# Reshaping a nanobody against a Microviridae nonstructural protein

The nanobody covers a surface where helix meets strand on a nonstructural protein from unclassified Microviridae. A hydrophobic patch lies between the two, bordered by charged side chains and a polar loop. All structures and binding outcomes here are computed predictions, not laboratory measurements.

Target sequence: MSKKVIVTVRDTKAEAYFSPLFVRSKGEAIRSFADEVNNKDNSIIGQHPEDFHLVYLGTFDEGTAQFELADAPVALARGLDLVRSTE

Starting nanobody: QVQLVESGGSLVQPGGSLRLSCAASGRTDDLYYMGWFRQAPGKEREFVAAINVLFGGQNYADSAKGRFTLSRDNTKNTVYLQMNSLKPDDTAVYYCAAADSPGSYSSESGYDYWGQGTQVTVSS

In silico complex, binder last:
Amino acid sequence: MSKKVIVTVRDTKAEAYFSPLFVRSKGEAIRSFADEVNNKDNSIIGQHPEDFHLVYLGTFDEGTAQFELADAPVALARGLDLVRSTE
Amino acid sequence: QVQLVESGGSLVQPGGSLRLSCAASGRTDDLYYMGWFRQAPGKEREFVAAINVLFGGQNYADSAKGRFTLSRDNTKNTVYLQMNSLKPDDTAVYYCAAADSPGSYSSESGYDYWGQGTQVTVSS
């Protein structure tokens, strides 16, 4: 039985969320988001990491088609905290 | 299991353009990267470009920057490589690749699925 983790990105300047994404785990989403944050040339998230947060919304069970949503979006990572040192 | 099918390779003159396509099928909802590699005769296969499937950011090898553009059709699980200002040095077999874990996007060891390749020939 497989549950997908539901994540999204909050754009704090627009005060809005990206479309939800379904992933295998929070950890894999955080690792992929960290790569995106450090893409300074070809990603709006990487160009403005201070504006974007990765958040958790809940789970989707692929066996039952049931959602289990958090009461509110739960912060997983702030973009600024994932910026790698260039020096 | 993911299957990748490339198309669009052709013979072109220097300065010309080509658009390569890679259609993904199977269990594509677990993919983290899709990208392109190329292998010229007598050389090792090298990174060209990749897109982060979740967040959309693109990465390019230095030889591709400014000339190649990666894009993705979310509704068809298809990735495109638009190649402009082609040079004889771009002659190679171009391979589509996909990763089902967040690893190094620029290393071929980071990719789990590979297409058959499509030949691009730039002849002066």
């Amino acid at each position: 039985m497989s549950k997908k983790v539901i994540v999204t990105v909050r754009d704090t300047k627009a005060e809005a969320y990206f479309s939800p994404l379904f992933v295998r785990s929070k950890g894999e989403a955080i690792r992929s988001f960290a790569d995106e944050v450090n893409n300074k040339d070809n990603s709006i998230i990487g160009q403005h990491p201070e504006d974007f947060h990765l958040v958790y919304l809940g789970t989707f069970d692929e066996g039952t088609a049931q959602f289990e949503l958090a009461d509110a979006p739960v912060a997983l990572a702030r973009g600024l905290d994932l910026v790698r040192s260039t020096e | 299991q993911v299957q990748l099918v490339e198309s669009g390779g052709s013979l072109v003159q220097p300065g010309g353009s080509l658009r390569l396509s890679c259609a993904a099928s199977g269990r594509t909802d677990d993919l983290y990267y899709m990208g392109w590699f190329r292998q010229a005769p007598g050389k090792e296969r090298e990174f060209v470009a990749a897109i982060n499937v979740l967040f959309g950011g693109q990465n390019y090898a230095d030889s591709a920057k400014g000339r190649f553009t990666l894009s993705r059709d979310n509704t068809k699980n298809t990735v495109y490589l638009q190649m402009n200002s082609l040079k004889p040095d771009d002659t190679a077999v171009y391979y589509c690749a996909a990763a089902d874990s967040p690893g190094s996007y620029s290393s071929e060891s980071g990719y789990d699925y590979w297409g058959q390749g499509t030949q691009v020939t730039v002849s002066s």

Numbering is sequential along each chain rather than by an antibody scheme, and residues are the binder's unless marked as the target's.

Of the three binding loops, CDR2 sets Phe55 into the patch around target Val9, Leu21, Phe33 and Leu54. CDR1 forms salt bridges with target Lys4 and Glu62, while CDR3 meets target Arg24, Glu28 and Arg31. Each round modifies the working design, the best so far, and substitutions carry forward only when they improve it.

## Round 1: p.Asp29Leu/p.Gly57Leu

I'd call p.Asp29Leu/p.Gly57Leu a heavy loser for predicted binding. Previously, Asp29 pairs with target Lys4 and the Gly57 backbone hydrogen-bonds to target Glu36; the variant cannot be placed reliably. Leucine removes the charge at one site and may crowd the other.

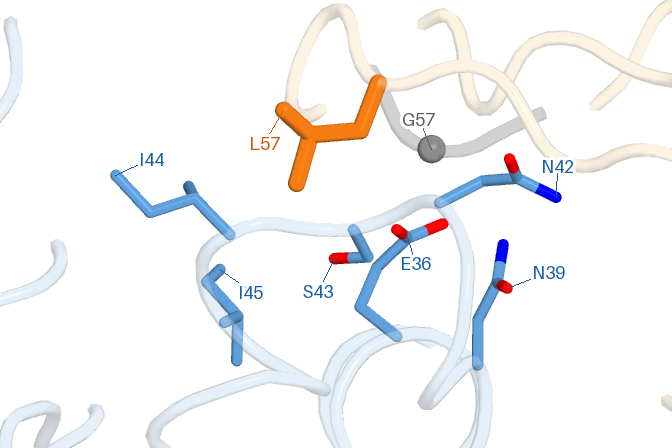
Substitution p.Gly57Leu, with the old residue gray, the new orange, and target residues including Glu36 and Asn39 blue. Throughout, dashed lines are the polar contacts of just the one model drawn; the text follows the consensus of the predictions, so the two can differ.

## Round 2: p.Val53Ala/p.Pro102Val

Introducing p.Val53Ala/p.Pro102Val raises predicted affinity, and both substitutions enter the working design. Val102 keeps proline's contacts with target Glu28 and Arg31, adds target Ser32, and forms a backbone hydrogen bond to target Arg31. Tyr105 now meets target Asp35. Releasing proline's ring constraint may let CDR3 settle, although Ala53, with no stable contact, could help indirectly.

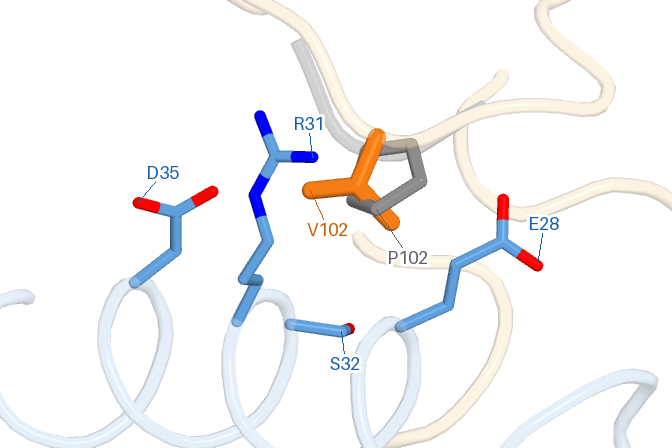
Substitution p.Pro102Val beside target Glu28, Arg31 and Ser32.

## Round 3: p.Phe55Tyr/p.Gly57Glu

Probably, p.Phe55Tyr/p.Gly57Glu leaves the modelled nanobody binding far less tightly. No dependable complex emerges. A hydroxyl is added where Phe55 fills the hydrophobic patch, and an acid where Gly57 bonds to acidic target Glu36; either could be costly.

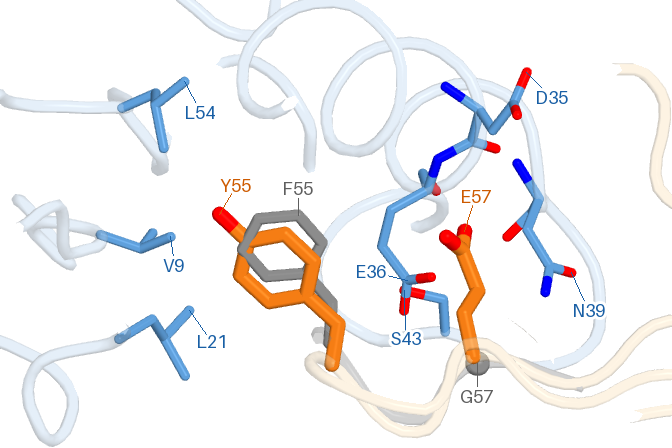
Substitutions p.Phe55Tyr/p.Gly57Glu overlaid on the earlier pose, near target Leu21 and Glu36.

## Round 4: p.Asp100Glu/p.Val102Asn

I'd call p.Asp100Glu/p.Val102Asn a loser for computed binding. Glu100 preserves the backbone bond to target Arg24, but Asn102 retains only valine's packing against target Arg31. That smaller footprint plausibly explains the decline.

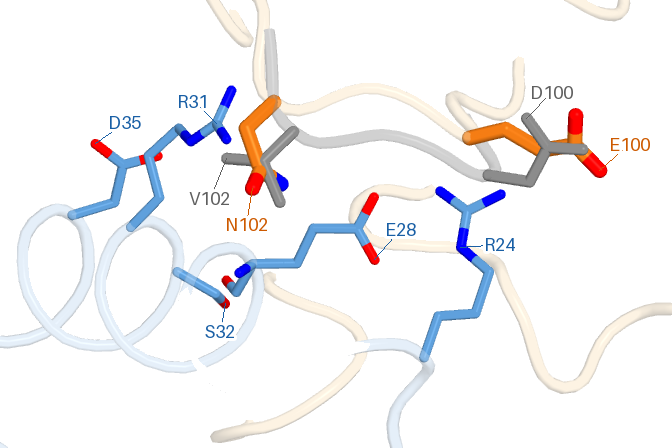
Substitutions p.Asp100Glu/p.Val102Asn with target Arg24, Glu28 and Arg31.

## Round 5: p.Asp29Ser/p.Tyr32Leu/p.Asp100Ser/p.Val102Phe

Introducing p.Asp29Ser/p.Tyr32Leu/p.Asp100Ser/p.Val102Phe keeps predicted affinity about level, so the working design stands. Leu32 loses tyrosine's hydrogen bonds but still rests against target Glu28, and Phe102 lies against target Arg31 and Asp35. Ser100 retains the bond to target Arg24, which uses the binder's backbone and needs no acidic side chain.

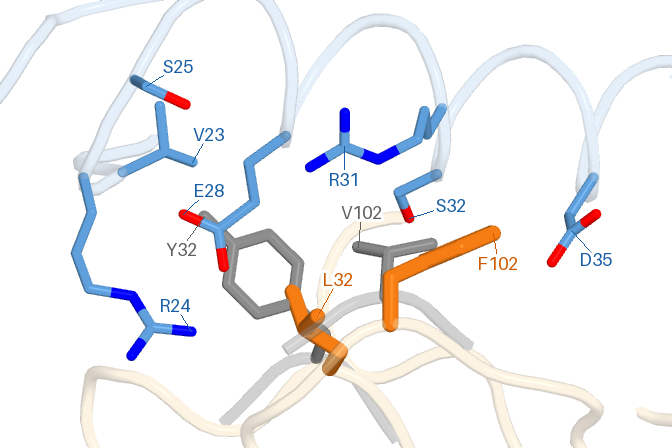
Substitutions p.Tyr32Leu/p.Val102Phe near target Glu28, Arg31 and Asp35.

## Round 6: p.Gly57Tyr/p.Tyr105Arg

The pair p.Gly57Tyr/p.Tyr105Arg is expected to leave binding far weaker. Gly57 and Tyr105 originally meet target Glu36 and Asp35, respectively, whereas the variant's placement is uncertain. Arginine might suit an acidic neighbour, so suspicion falls again on replacing glycine.

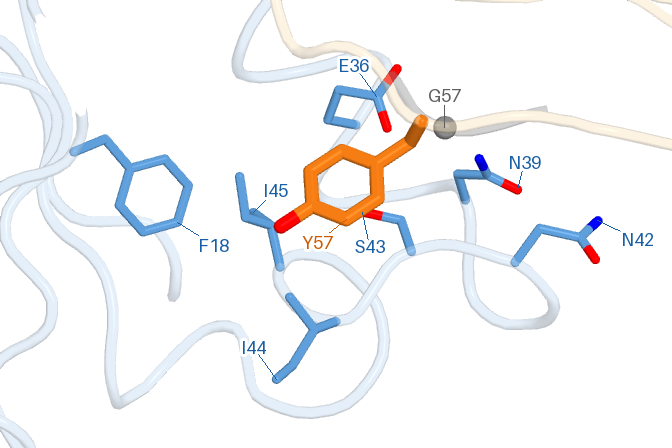
Substitution p.Gly57Tyr beside target Glu36, Asn39 and Asn42.

## Round 7: p.Tyr32His/p.Phe55Tyr

I'd call p.Tyr32His/p.Phe55Tyr a loser for predicted binding. His32 still bonds to target Glu28 but gives up target Val23 and Arg24. Tyr55 keeps phenylalanine's packing and adds a hydrogen bond to the backbone of target Ala29. An extra bond need not pay, since burying a hydroxyl also strips away its water.

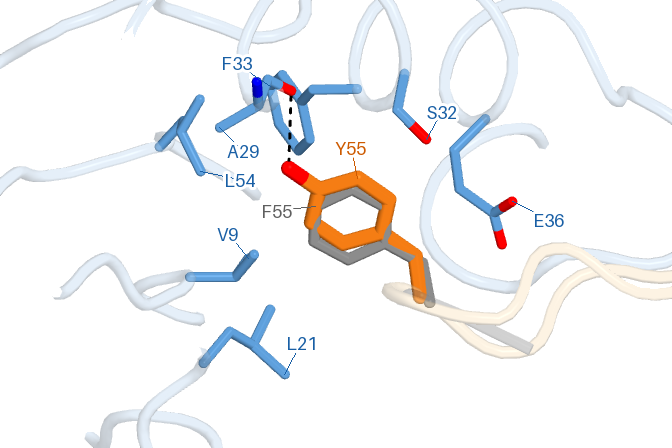
Substitution p.Phe55Tyr among target Val9, Leu21, Ala29 and Phe33.

## Round 8: p.Ala53Val/p.Ser101Arg/p.Val102Phe/p.Glu108Pro

Introducing p.Ala53Val/p.Ser101Arg/p.Val102Phe/p.Glu108Pro sharply lowers predicted affinity. Phe102 contacts only target Arg31, Tyr32 loses its bond to target Arg24, and the other substituted positions make little or no contact. Because Phe102 is tolerated in round 5, the contacts do not fully explain so large a drop.

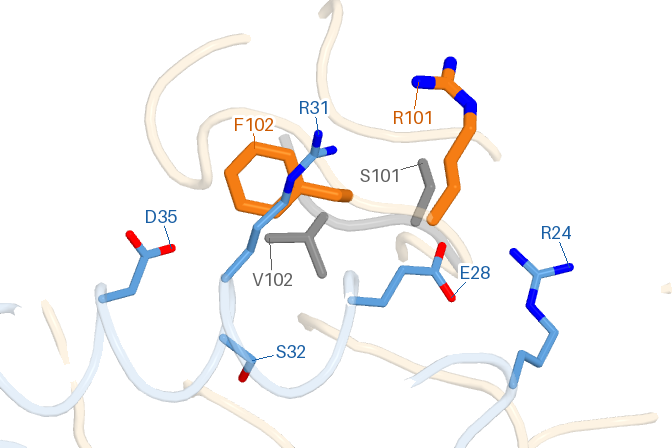
Substitutions p.Ser101Arg/p.Val102Phe near target Arg24 and Arg31.

## Round 9: p.Arg27Lys/p.Asp30Phe/p.Gly57Tyr/p.Gly103Lys

Probably, p.Arg27Lys/p.Asp30Phe/p.Gly57Tyr/p.Gly103Lys leaves modelled binding much looser. No trustworthy arrangement is found. Phe30 cannot reproduce aspartate's salt bridge to target Lys4, and Gly57 again gains bulk, but the effects cannot be separated.

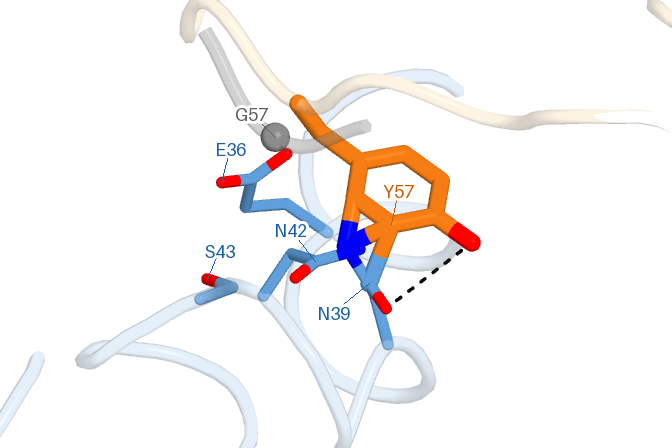
Substitution p.Gly57Tyr with target Glu36, Asn39, Asn42 and Ser43.

## Round 10: p.Asp30Ser/p.Tyr32Lys

I'd call p.Asp30Ser/p.Tyr32Lys a heavy loser for computed binding. Ser30 forfeits the salt bridge to target Lys4. Lys32 trades tyrosine's hydrogen bonds for a salt bridge with target Glu28, but also approaches positive target Arg24, where repulsion may offset the gain.

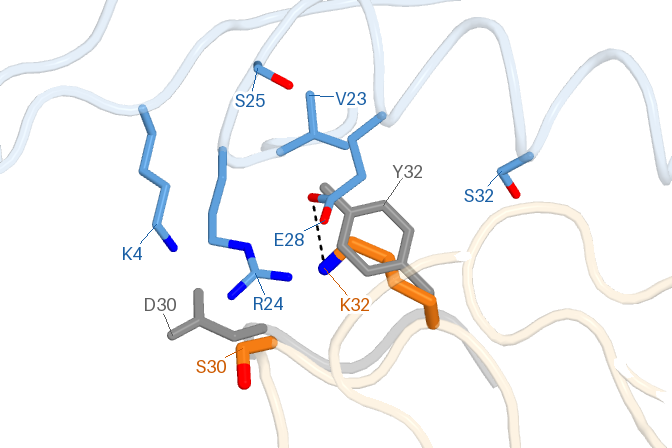
Substitutions p.Asp30Ser/p.Tyr32Lys beside target Lys4, Arg24 and Glu28.

## Round 11: p.Tyr33Phe/p.Leu54Phe/p.Phe55His/p.Asn59Arg

Introducing p.Tyr33Phe/p.Leu54Phe/p.Phe55His/p.Asn59Arg greatly lowers expected affinity, leaving the binding geometry unresolved. Phe33 lacks the hydroxyl for tyrosine's bond to target Asp35, and the smaller, more polar His55 is presumably a poor match for the hydrophobic patch.

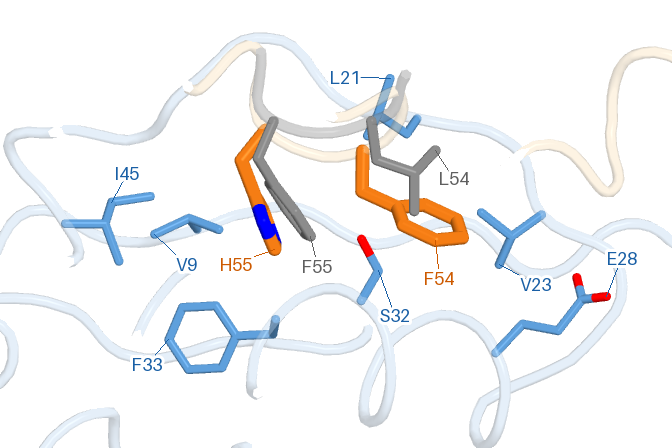
Substitutions p.Leu54Phe/p.Phe55His near target Leu21, Val23 and Phe33.

## Round 12: p.Tyr32Leu/p.Tyr33Trp/p.Gln58Thr/p.Ser104Asp

Probably, p.Tyr32Leu/p.Tyr33Trp/p.Gln58Thr/p.Ser104Asp leaves the modelled nanobody binding more tightly, and all four join the working design. Leu32 and Trp33 shed the tyrosines' hydrogen bonds while staying against target Glu28 and Asp35, respectively. Thr58 preserves backbone bonds to target Asn39 and Asn42, and Asp104 has no lasting contact. Tryptophan's broader ring may cover the helix better, but the contacts offer no clear explanation, and no single substitution earns the credit.

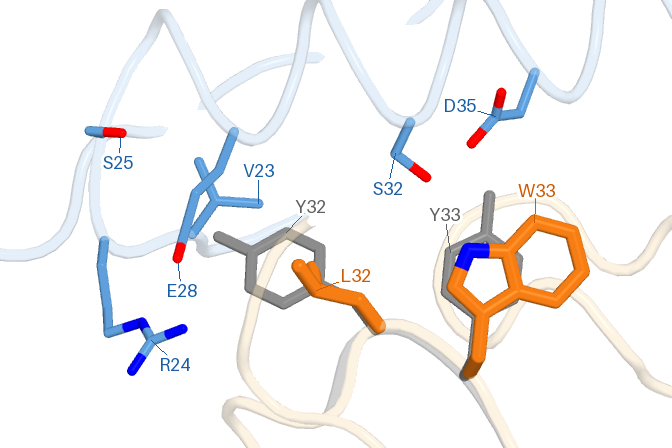
Substitutions p.Tyr32Leu/p.Tyr33Trp with target Glu28, Ser32 and Asp35.

## Round 13: p.Asp29Leu/p.Asn52Leu/p.Leu54Tyr/p.Gly56Arg

I'd call p.Asp29Leu/p.Asn52Leu/p.Leu54Tyr/p.Gly56Arg a severe loser for predicted binding. The variant finds no convincing position. Leucine's side chain can replace neither the hydrogen bonds from Asn52 to target Ser32 and Glu36 nor the salt bridge from Asp29 to target Lys4.

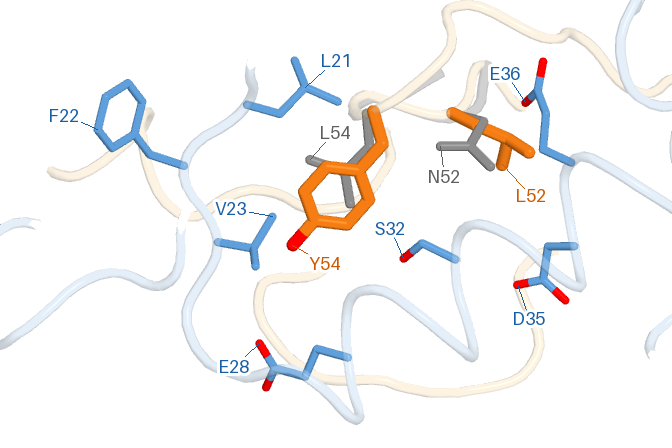
Substitutions p.Asn52Leu/p.Leu54Tyr beside target Val23, Ser32 and Glu36.

## Round 14: p.Gly57Asp/p.Asp100Tyr

Introducing p.Gly57Asp/p.Asp100Tyr steeply lowers computed affinity. The original backbones bond to target Glu36 and Arg24, respectively; the new complex is too uncertain to interpret. Position 100 has accepted serine, making Asp57 the likelier cause, though tyrosine's bulk may contribute.

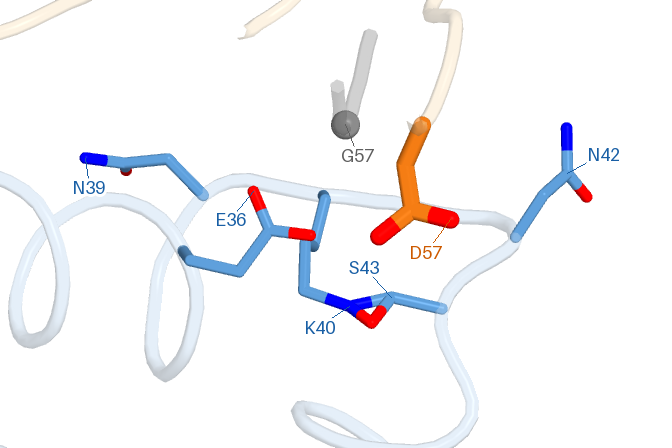
Substitution p.Gly57Asp near target Glu36, Asn39 and Lys40.

## Round 15: p.Asp30Val/p.Leu32Asn/p.Trp33Arg/p.Leu54Gly

The set p.Asp30Val/p.Leu32Asn/p.Trp33Arg/p.Leu54Gly is predicted to leave binding far weaker. These positions lose their respective contacts with target Lys4, Glu28, Asp35 and Val23. The nanobody shifts and Asn52 loses its bond to target Glu36, suggesting that these surrounding contacts help hold CDR2 in register.

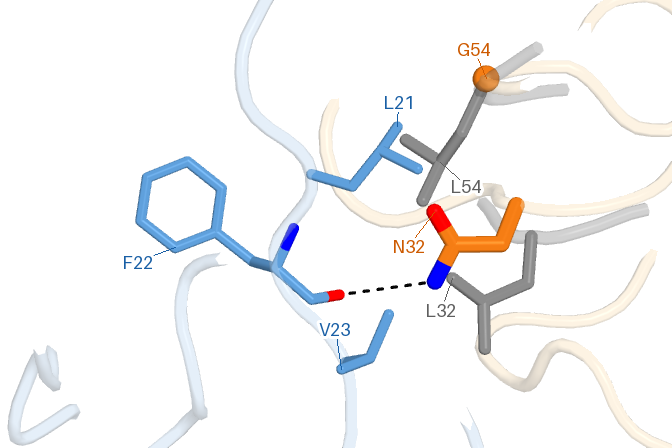
Substitutions p.Leu32Asn/p.Leu54Gly near target Leu21, Phe22 and Val23, with the old binder overlaid on the new pose.

## Round 16: p.Leu31Phe/p.Ala99Met

I'd call p.Leu31Phe/p.Ala99Met neutral for predicted binding, and it is not retained. Neither position consistently touches the target before or after, so the larger side chains apparently add nothing to the interface.

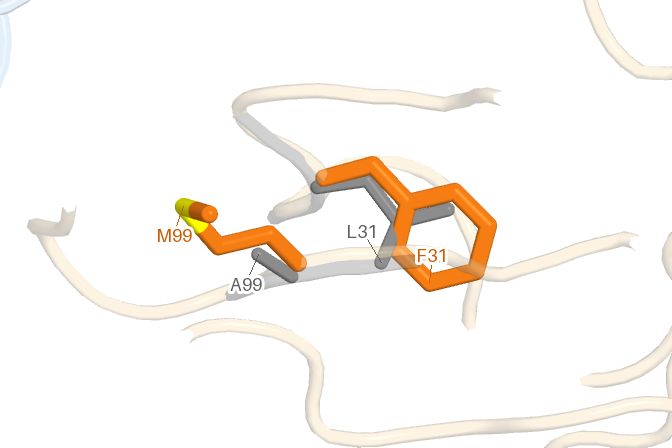
Substitutions p.Leu31Phe/p.Ala99Met, with no target residue close enough to draw.

## Round 17: p.Ser101Arg/p.Glu108Pro

Introducing p.Ser101Arg/p.Glu108Pro keeps expected affinity about the same, and the working design stands. Position 101 still only grazes target Arg24, and position 108 has no stable partner. This suggests that round 8's decline involves its other substitutions, their combination, or the different background.

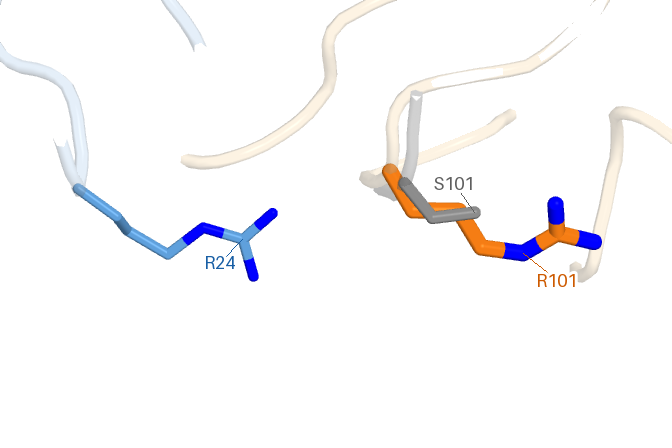
Substitution p.Ser101Arg beside target Arg24.

## Round 18: p.Leu32Arg/p.Phe55Ser/p.Gly56Phe/p.Gly57Lys

Probably, p.Leu32Arg/p.Phe55Ser/p.Gly56Phe/p.Gly57Lys leaves modelled binding much weaker, with no reliable fit. Serine removes the ring that fills the hydrophobic patch, while both glycines near target Glu36 acquire large side chains.

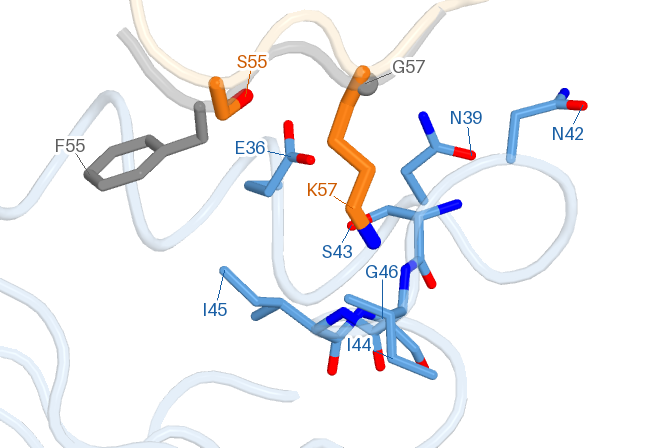
Substitutions p.Phe55Ser/p.Gly57Lys overlaid on the earlier pose, near target Glu36 and Ile45.

## Round 19: p.Asp30Asn/p.Gly57Val/p.Asn59Ser/p.Asp100Glu

I'd call p.Asp30Asn/p.Gly57Val/p.Asn59Ser/p.Asp100Glu a heavy loser for computed binding. Its orientation on the target is doubtful. Asn30 lacks the charge that pairs with target Lys4, and branched Val57 may distort the backbone that bonds to target Glu36.

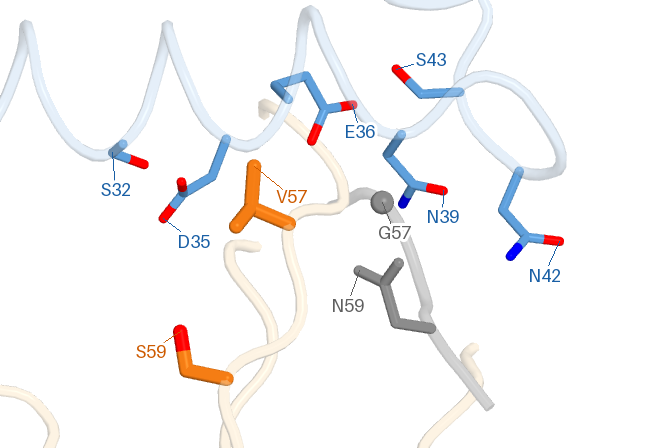
Substitutions p.Gly57Val/p.Asn59Ser with target Glu36, Asn39 and Asn42.

## What this target wants from a binder

The best design combines p.Val53Ala/p.Pro102Val with p.Tyr32Leu/p.Tyr33Trp/p.Gln58Thr/p.Ser104Asp. It is predicted to bind better than the starting nanobody, through a confidently modelled interface.

Final sequence: QVQLVESGGSLVQPGGSLRLSCAASGRTDDLLWMGWFRQAPGKEREFVAAINALFGGTNYADSAKGRFTLSRDNTKNTVYLQMNSLKPDDTAVYYCAAADSVGDYSSESGYDYWGQGTQVTVSS

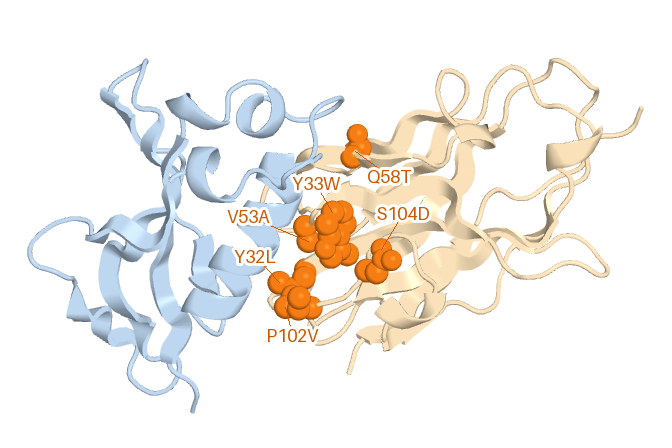
The final complex, with the target pale blue, the binder pale orange, and side chains that differ from the start as orange spheres.

The predictions favor a CDR2 with phenylalanine at 55 in the hydrophobic patch, leucine at 54 against target Val23, and asparagine at 52 bonding to the helix. They also favor glycine at 57: every variant replacing it fares far worse, although none replaces it alone.

Around this centre, they favor an acid at 30 for target Lys4, and packing from Leu32, Trp33 and Val102 against target Glu28, Asp35 and Arg31, whose charged side chains also offer nonpolar carbon surface. Positions 58 and 100 bond through their backbones and allow some variation. The changes to avoid, by these predictions, are adding a side chain at 57, making 55 more polar, removing the charge at 30, and placing a positive charge at 32 near target Arg24.